Substitutions in a minibinder against an MxaD family protein

A tryptophan on a target helix is the most distinctive residue of this binding site, offering a broad ring for a binder to lean on. Around it lie strands and loops rich in valine, proline and glycine. The target is an MxaD family protein from Mycobacteriales, possibly a single domain of it, and the binder is a helical miniprotein of 64 residues.

Target sequence: MARYIEETVFEAPRNVVYQLFADREGYSEFLPFTVKLVRPGATERQGVGAVHRIGVGPVGVKEEIIELVDGERIQYRVVGGLPVRSHIGTITLTDHPRGTAVHYSMESTPLIPVPDAVMVWVLRQSMSSLVVGAGREAARRGAAGRT

Starting binder sequence: MTAEEVLEILKKLIKKTKDKEIKERYIQLYLFAYMLYLDEVKGGKKFTEEDVEDPKRIKRRLEQ

Computed backbone of the complex, before any changes:
């Protein structure tokens, strides 16, 4: 099992940050990869049970939303596209004087023998790709809301 | 650890593996790691049409 955790502050209100992470189809507007809804959620289109494909061309992962706590937490698991027995991502949001504190953790168990350092690199790069772009977009939306 | 070191390790694992299903899993992980490498070198910018073609060529080469 490989694990990676990042803690950072996004410069936007918590509800803005939550909506940015919860509206995954919107990732295509500020990140280098495309997100498509493959299966709608049980009650909400992008809610629990929703499956998105995130990728570029023939390379991508399918992720299922397994928990949403409005304004507070988003949890998902990989259900395809990556050779893992399990992979769970958890984003937890709390208020911060400069905006929103973001705690993002990933835990992954590969299906095949892979050096831990390789898997940790994969997790860190995956998280960094999202967090850097999302942080920039959150700051932009936060600034726009202040007029 | 660098993206280049990760890709080299995965390539060696692909080359050593004889079981078809296990080899396919390593190729899958390699392609995913390669996408992360491209994202790193492009600094988070949108992938161009040429970038999309690179993963397809790599996949075909790895499947030889």
């Amino acid at each position: 099992m490989a694990r990676y955790i990042e803690e950072t502050v996004f410069e936007a209100p918590r509800n803005v940050v939550y909506q940015l992470f919860a509206d995954r189809e919107g990732y295509s507007e500020f990140l280098p990869f495309t997100v498509k809804l493959v299966r709608p959620g049980a009650t909400e289109r992008q809610g629990v049970g929703a499956v998105h494909r995130i990728g570029v061309g023939p390379v991508g992962v399918k992720e299922e939303i397994i928990e949403l706590v409005d304004g507070e937490r988003i949890q998902y698991r990989v259900v395809g596209g990556l050779p893992v027995r399990s992979h769970i991502g958890t984003i937890t949001l709390t208020d911060h004087p400069r905006g929103t504190a973001v705690h993002y953790s990933m835990e992954s168990t590969p299906l095949i023998p892979v050096p831990d350092a390789v898997m940790v690199w994969v997790l860190r790069q995956s998280m960094s790709s999202l967090v850097v772009g999302a942080g920039r977009e959150a700051a932009r939306r936060g600034a726009a809301g202040r007029t | 650890m660098t993206a280049e070191e990760v890709l080299e390790i995965l390539k060696k694992l692909i080359k050593k593996t004889k079981d078809k299903e296990i080899k396919e899993r390593y190729i899958q992980l390699y392609l995913f790691a390669y996408m992360l490498y491209l994202d790193e070198v492009k600094g988070g910018k949108k992938f161009t049409e040429e970038d999309v073609e690179d993963p397809k060529r790599i996949k075909r080469r790895l499947e030889q």

Every structure here, like every gain, loss or lack of change in binding, was estimated by computation and not measured.

In the starting design, the binder's first helix lay against target A117, V118 and W121. Its second helix ran across the site from target I112 to S129, and the loop after it reached target P32 and V56. Each mutant was made from and compared with the best design so far, called the reference, which at first was the starting design. All substitutions were in the binder.

The first mutant was R25M+D39N, in the second helix, where R25 had rested on target P83 and I112 and D39 had hydrogen-bonded to target S129. Predicted binding was essentially unchanged, and neither substitution was kept. M25 added target L111, while N39 lost the hydrogen bond. A nonpolar gain may have offset a polar loss, or both may have mattered little.

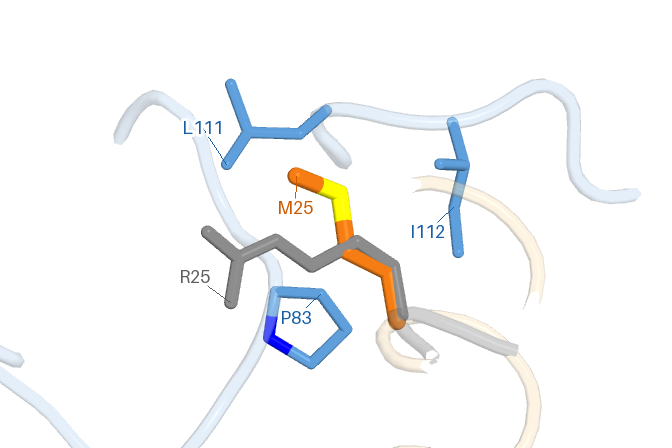
R25M beside target P83, L111 and I112, with the old side chain in gray, the new one in orange and target residues in blue. Here and below, any dashes link polar atoms that lie close in one sampled model; the text follows the consensus of the predictions, so the two can differ.

M1Q+A3L+F47D replaced residues that had touched target A117 and V118 (M1), W121 (A3) and V56 (F47). This mutant was predicted to bind more weakly. L3 stayed on the tryptophan, but Q1 lost V118, D47 had no lasting contact, and binder K46 lost its backbone hydrogen bonds to the target. Polar side chains probably suited these nonpolar spots poorly.

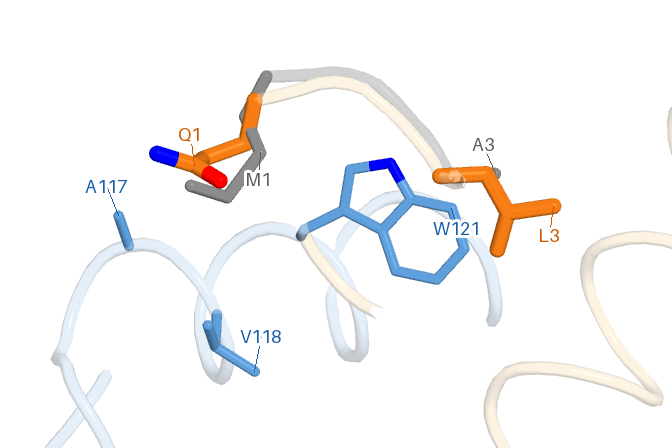
M1Q and A3L with target A117, V118 and W121.

R25M+V52T again replaced the arginine on target P83 and I112, along with a third-helix valine that had only grazed target V56. Predicted binding was improved, and this mutant became the reference. M25 again reached target L111, and T52 settled against target V56 and G57. Extra packing at both ends of the site may explain the gain, though neither substitution was tested alone.

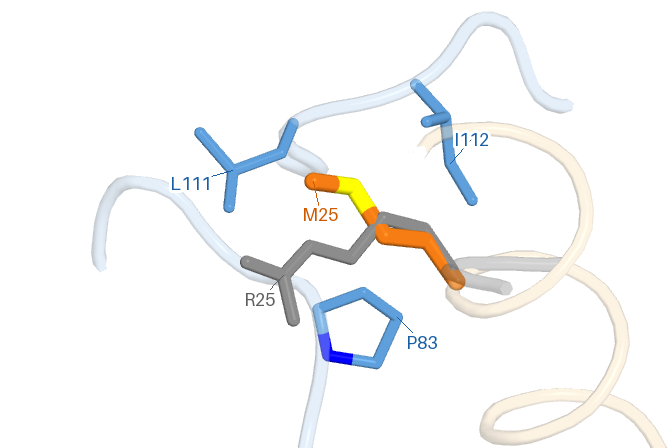
R25M with target P83, L111 and I112.

In L36I+K45R+K56R, the second-helix leucine had lain against target W121, V122, Q125 and S126, loop residue K45 had brushed target P32, and K56 in the third helix had touched target P58. The result was expected to be a weaker binder. I36 lost S126, R45 remained marginal, and R56 left P58. Isoleucine branches nearer the backbone than leucine and may have fitted the target helix less well.

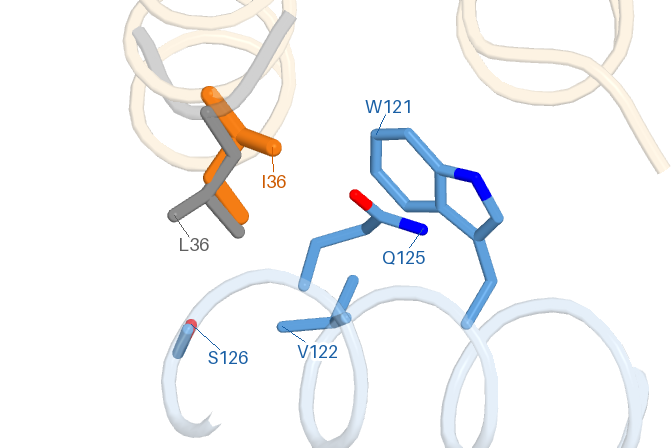
L36I against target W121, V122, Q125 and S126.

Y26F+L36Q changed that same leucine and a second-helix tyrosine, which had contacted target I112 and P113 and hydrogen-bonded to the P113 backbone. Predicted binding was reduced. F26 added target V114 but, lacking a hydroxyl, gave up the hydrogen bond, while Q36 lost target V122 and S126. Either loss could have been responsible.

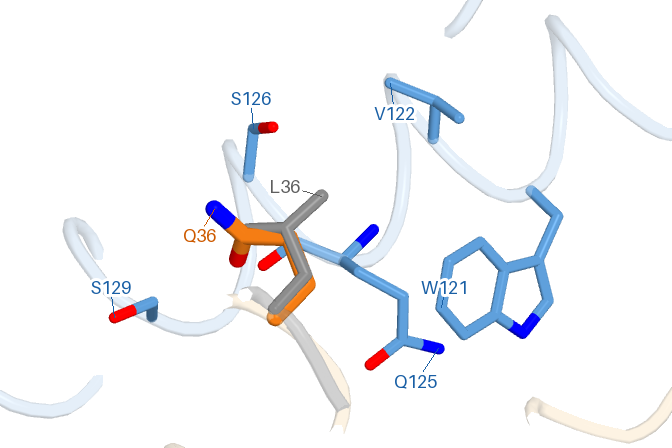
L36Q with target W121, V122, Q125, S126 and S129.

Y26F+L36I+K45V revisited the tyrosine at target P113, the leucine on the target helix and the lysine near target P32. This combination was predicted to bind far more weakly. F26 again lacked the hydrogen bond, I36 again missed target S126, and V45 made no stable contact. Disturbing both ends of the second helix probably hurt, although the contacts do not explain why the drop exceeded the previous one.

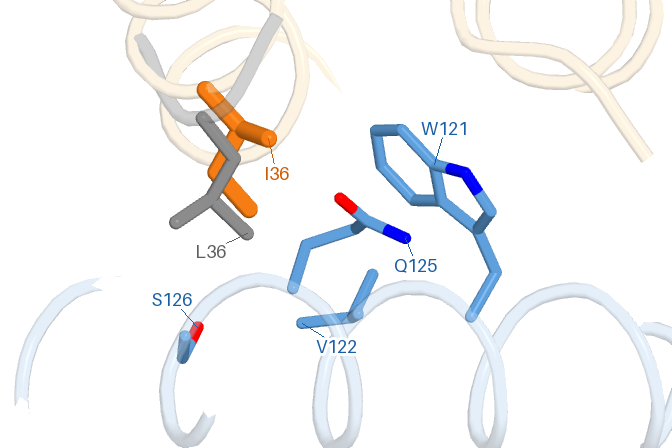
L36I beside target W121, V122, Q125 and S126.

Next came V6W+L29Y+K46N. V6 in the first helix had touched target W121, and L29 in the second had sat among target P83, V114 and M119. Loop residue K46 had rested on target P32 and hydrogen-bonded to the backbone of target S28, L31 and F33. Predicted binding was greatly reduced. W6 spread onto target A117 and V118, which binder M1 lost. Y29 widened its contacts and hydrogen-bonded to the P83 backbone, while N46 disengaged. Crowding by the large rings, or the lost lysine bonds, may have outweighed the new contacts.

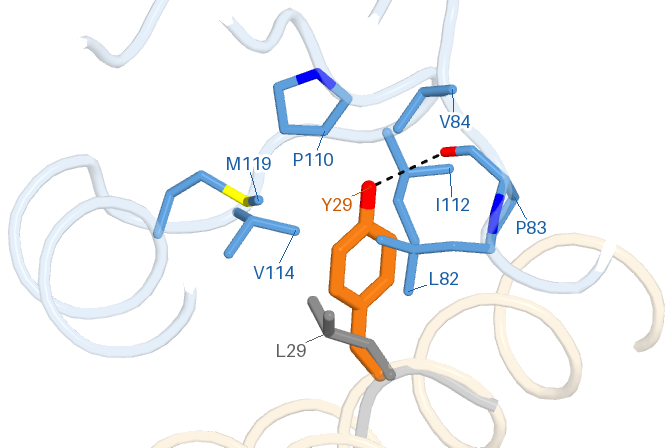
L29Y among target L82, P83, V84, P110, I112, V114 and M119.

Y37F+K46Y+F47V replaced a second-helix tyrosine that had skimmed target W121, the hydrogen-bonding lysine, and the loop phenylalanine on target P32 and V56. The mutant was expected to be a weaker binder. F37 remained peripheral, Y46 kept only P32, and V47 kept only V56. The loop's diminished hold seems the likeliest cause.

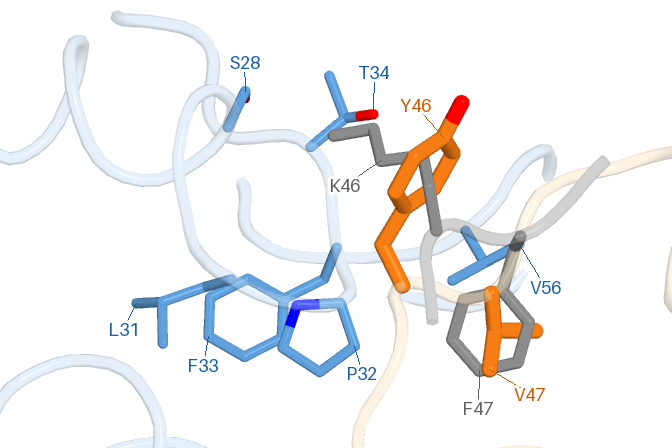
K46Y and F47V with target S28, L31, P32, F33, T34 and V56.

Y26E+M35F+K46M altered the tyrosine and lysine that had bonded to target backbone, plus a second-helix methionine on target V56 and V59. It was predicted to bind more weakly. E26 retained only target I112, F35 traded V56 for target P58, and M46 lay on target P32 and F33 without hydrogen bonds. Binder T52 also lost its contacts. Nonpolar packing gained elsewhere apparently could not make up for these losses.

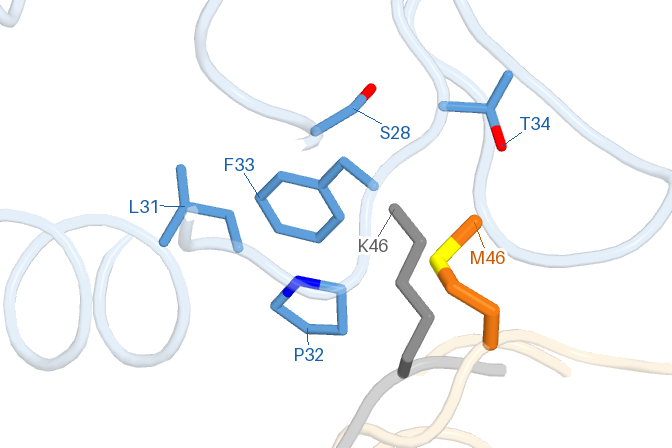
K46M beside target S28, L31, P32, F33 and T34.

F32M+E40A fell in the second helix, where F32 had touched target V61, L82 and V122 and E40 had scarcely reached target Q125. Predicted binding stayed about the same, and the reference was retained. M32 kept only L82, and A40 remained marginal. The contacts do not explain why losing so central a ring was tolerated.

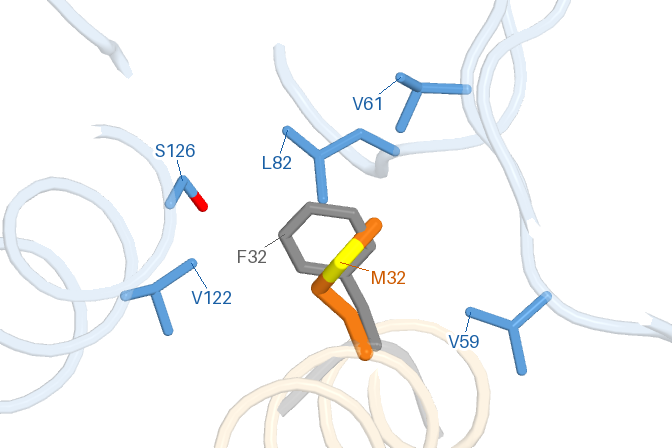
F32M with target V59, V61, L82, V122 and S126.

M1L+K45F+K46R changed the methionine on target A117 and V118 and both loop lysines near target P32. Predicted binding was reduced. L1 preserved the methionine's contacts and F45 settled on P32, but R46 made none of the lysine's hydrogen bonds, and binder T52 came away from target V56 and G57. This suggests that positive charge alone was not enough to hold the loop in place.

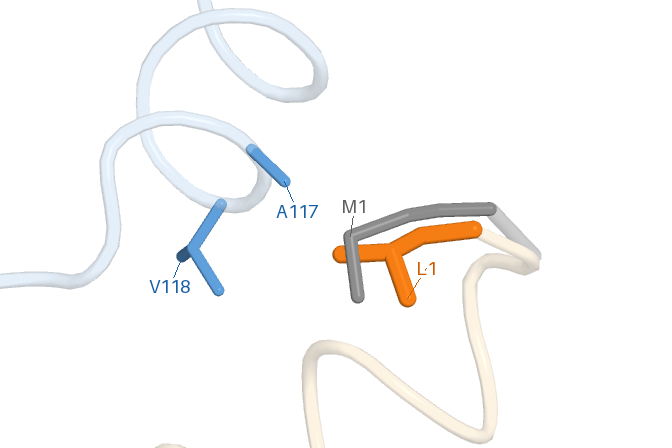
M1L with target A117 and V118.

M25V+L36A shortened the methionine on target P83, L111 and I112 and the leucine on target W121, V122, Q125 and S126. The pair was expected to give a much weaker binder. V25 no longer reached L111, and A36 touched only W121. The short side chains probably left gaps at both ends of the second helix.

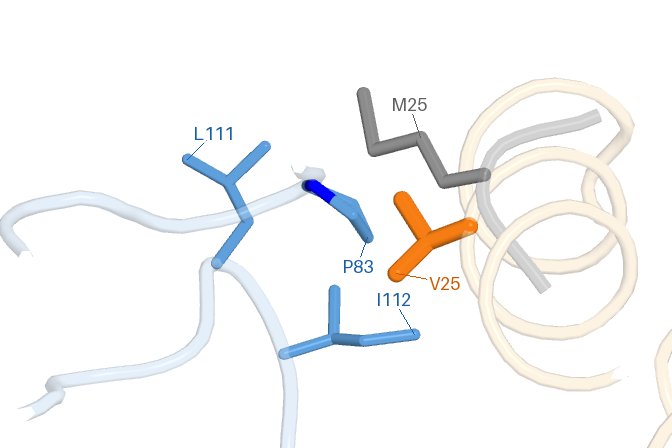
M25V beside target P83, L111 and I112.

V6A+T52I+P55M involved the valine on target W121 and two third-helix residues, T52 on target V56 and G57 and P55 on target P58 and V59. This mutant was predicted to bind more tightly and became the reference. A6 and I52 kept their predecessors' partners, M55 lay on V56 and P58, and binder M35, D39 and F47 all gained target F33. A more hydrophobic third helix plausibly suited this nonpolar stretch, but the credit cannot be divided among the substitutions.

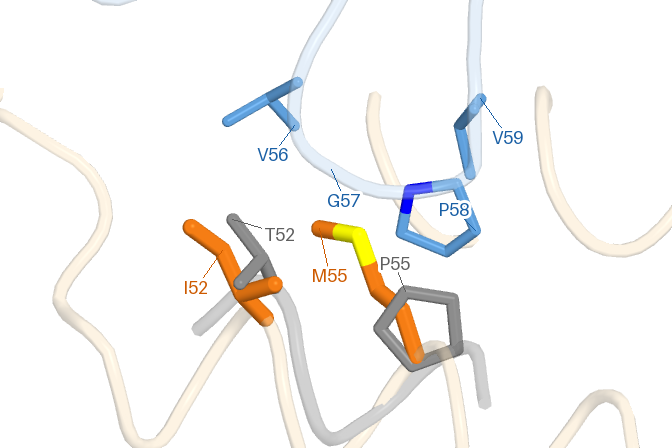
T52I and P55M with target V56, G57, P58 and V59.

Y37S+E40S placed serines where Y37 had grazed target W121 and E40 now rested on target Q125. Predicted binding was about level with the reference, which stayed in place. Both serines made only glancing contact. Binder D39 lost its hydrogen bond to target S129, while binder V41 gained target F33 and S129, perhaps in compensation.

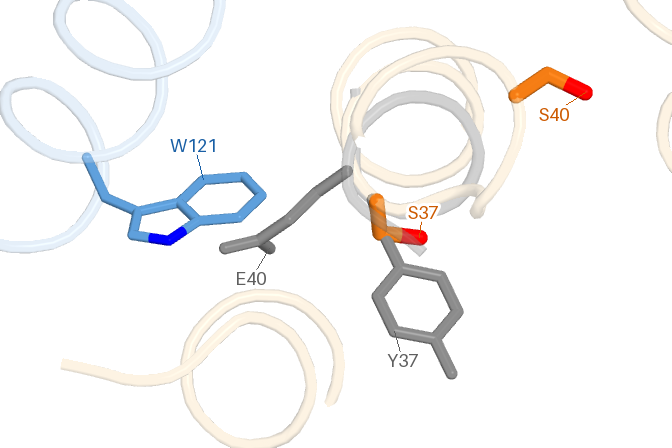
E40S and Y37S near target W121, with the old binder laid onto the new pose.

M25Q+L29F+L36F replaced the methionine reaching target L111, the leucine now on target P83 and V114, and the leucine on the target helix. A weaker binder was expected from this set. Q25 lost L111, F29 spread over more of the surrounding loops, and F36 exchanged target W121 and V122 for F33 and S129. Binder Q28 and F32 also lost contacts, so the larger rings may have shifted the second helix.

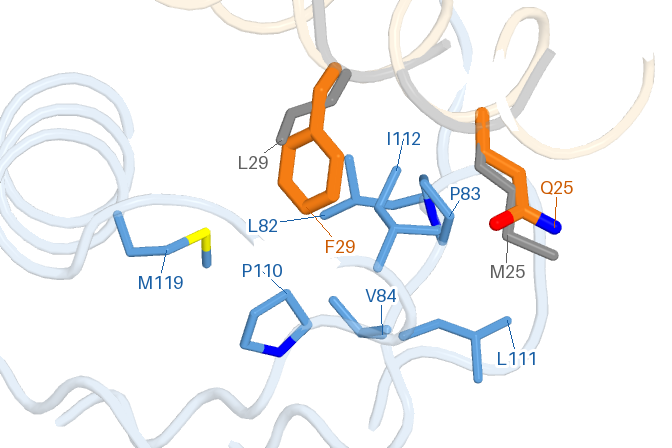
L29F and M25Q among target L82, P83, V84, P110, L111, I112 and M119.

I22Q+L29Q introduced glutamines into the second helix, where I22 had brushed target I112 and L29 had touched target P83 and V114. Predicted binding was effectively unchanged, so the reference stood. Q22 moved onto I112, and Q29 kept only P83. Position 29 seemed able to accept a flexible polar residue, though the new contact at 22 could have masked a cost.

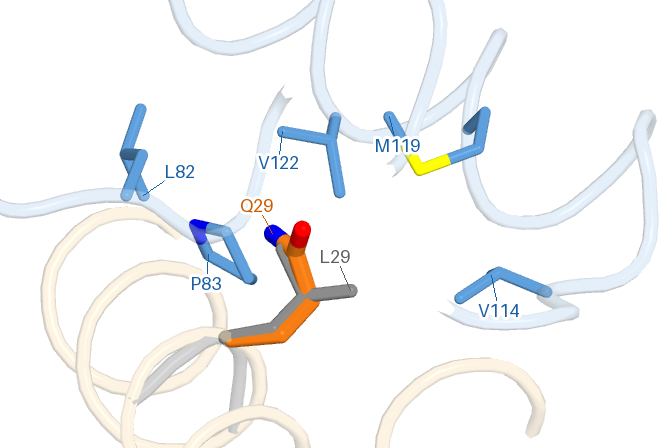
L29Q with target L82, P83, V114, M119 and V122.

M35Y+L36I+Y37K changed consecutive residues: the methionine on target F33, V56 and V59, the leucine on the target helix, and the tyrosine at the edge of target W121. The mutant was predicted to bind more weakly. Y35 lost F33, I36 once more lost target S126, and K37 had no lasting contact. Poorer packing at 35 or 36 is the likely reason, since position 37 had tolerated serine.

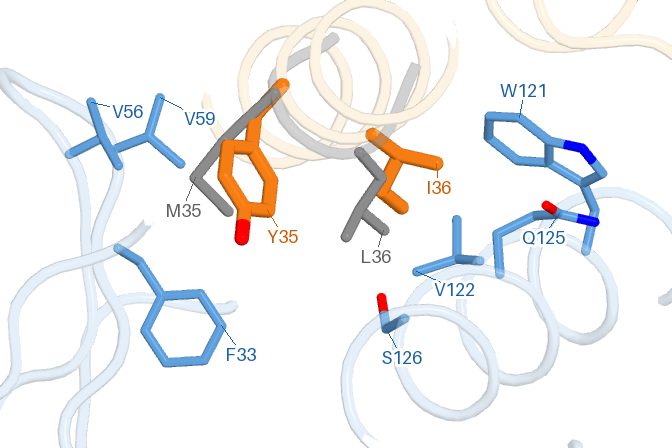
L36I and M35Y with target F33, V56, V59, W121, V122, Q125 and S126.

A6W+M55N replaced the alanine on target W121 and the methionine on target V56 and P58. Predicted binding was reduced. As before, W6 reached target A117 and V118 while binder M1 lost them, and N55 only skimmed target P58 and V59. The tryptophan may have displaced its neighbor, and the short, polar asparagine probably covered the target loop poorly.

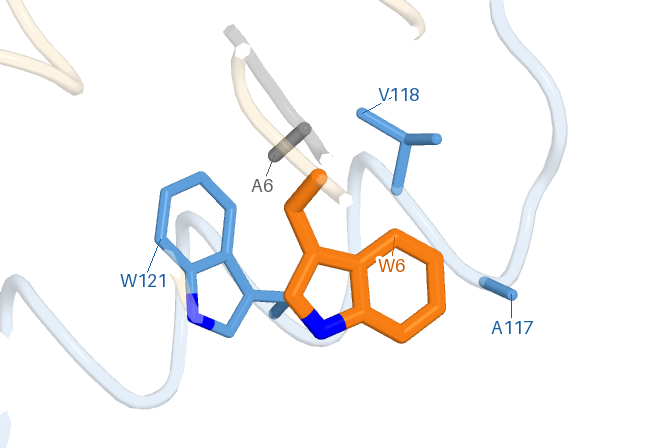
A6W beside target A117, V118 and W121.

Y37H+E40D returned to the tyrosine near target W121 and the glutamate on target Q125. There was no appreciable change in predicted binding, and the substitutions were not kept. H37 and D40 each made only faint contact, consistent with both positions lying at the rim of the interface.

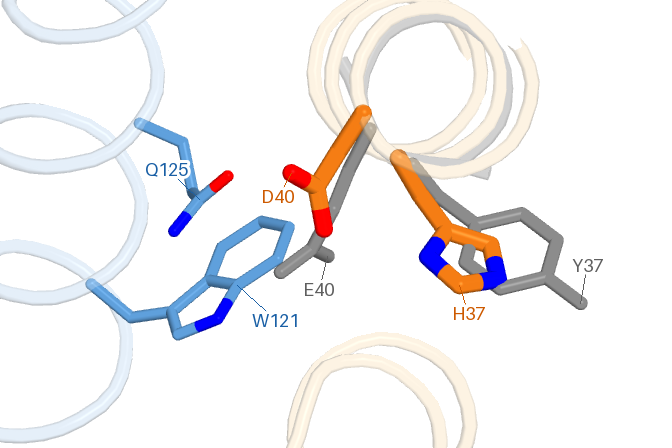
E40D and Y37H with target W121 and Q125.

The best design overall was therefore the reference established by V6A+T52I+P55M, which differed from the start by V6A+R25M+V52I+P55M. It was predicted to bind more tightly than the starting design, and its interface was modelled with confidence.

Final binder sequence: MTAEEALEILKKLIKKTKDKEIKEMYIQLYLFAYMLYLDEVKGGKKFTEEDIEDMKRIKRRLEQ

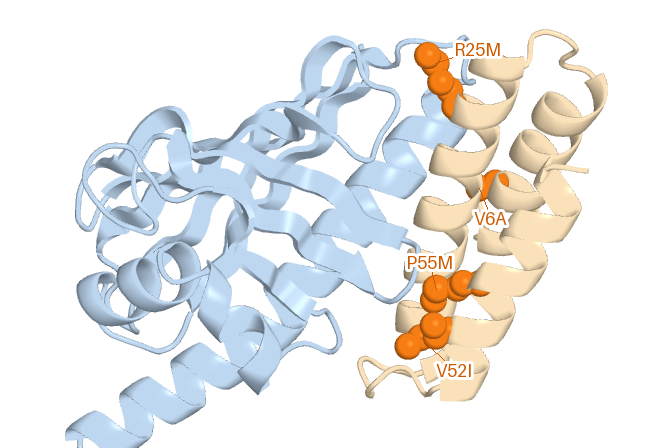
The whole final complex, with the target in pale blue, the binder in pale orange and side chains that differ from the start as orange spheres.

Taken together, the predictions favored medium-sized nonpolar side chains along the binder's second helix. Leucine was preferred at 36, against the target helix from W121 to S126. Every mutant carrying isoleucine, glutamine, alanine or phenylalanine there had reduced predicted binding, although each also carried other substitutions. The favored design used methionine at 25 to reach target L111, methionine at 35 over target F33, V56 and V59, and tyrosine at 26 to hydrogen-bond to the backbone of target P113.

Beyond that helix, the predictions favored hydrophobic F47, I52 and M55 around target V56, and a small residue at 6 that left room for binder M1 on target A117 and V118. They also favored keeping K46, since every mutant replacing it fared worse, though its hydrogen bonds were not among the final design's contacts. Binder positions 22, 37 and 40 appeared tolerant, and glutamine at 29 and methionine at 32 were accepted in the combinations tried. The changes the predictions argued against were large rings at 6, 29, 35 and 36, shortening 25 and 36 together, and short polar residues at 47 and 55, even when such mutants picked up new contacts.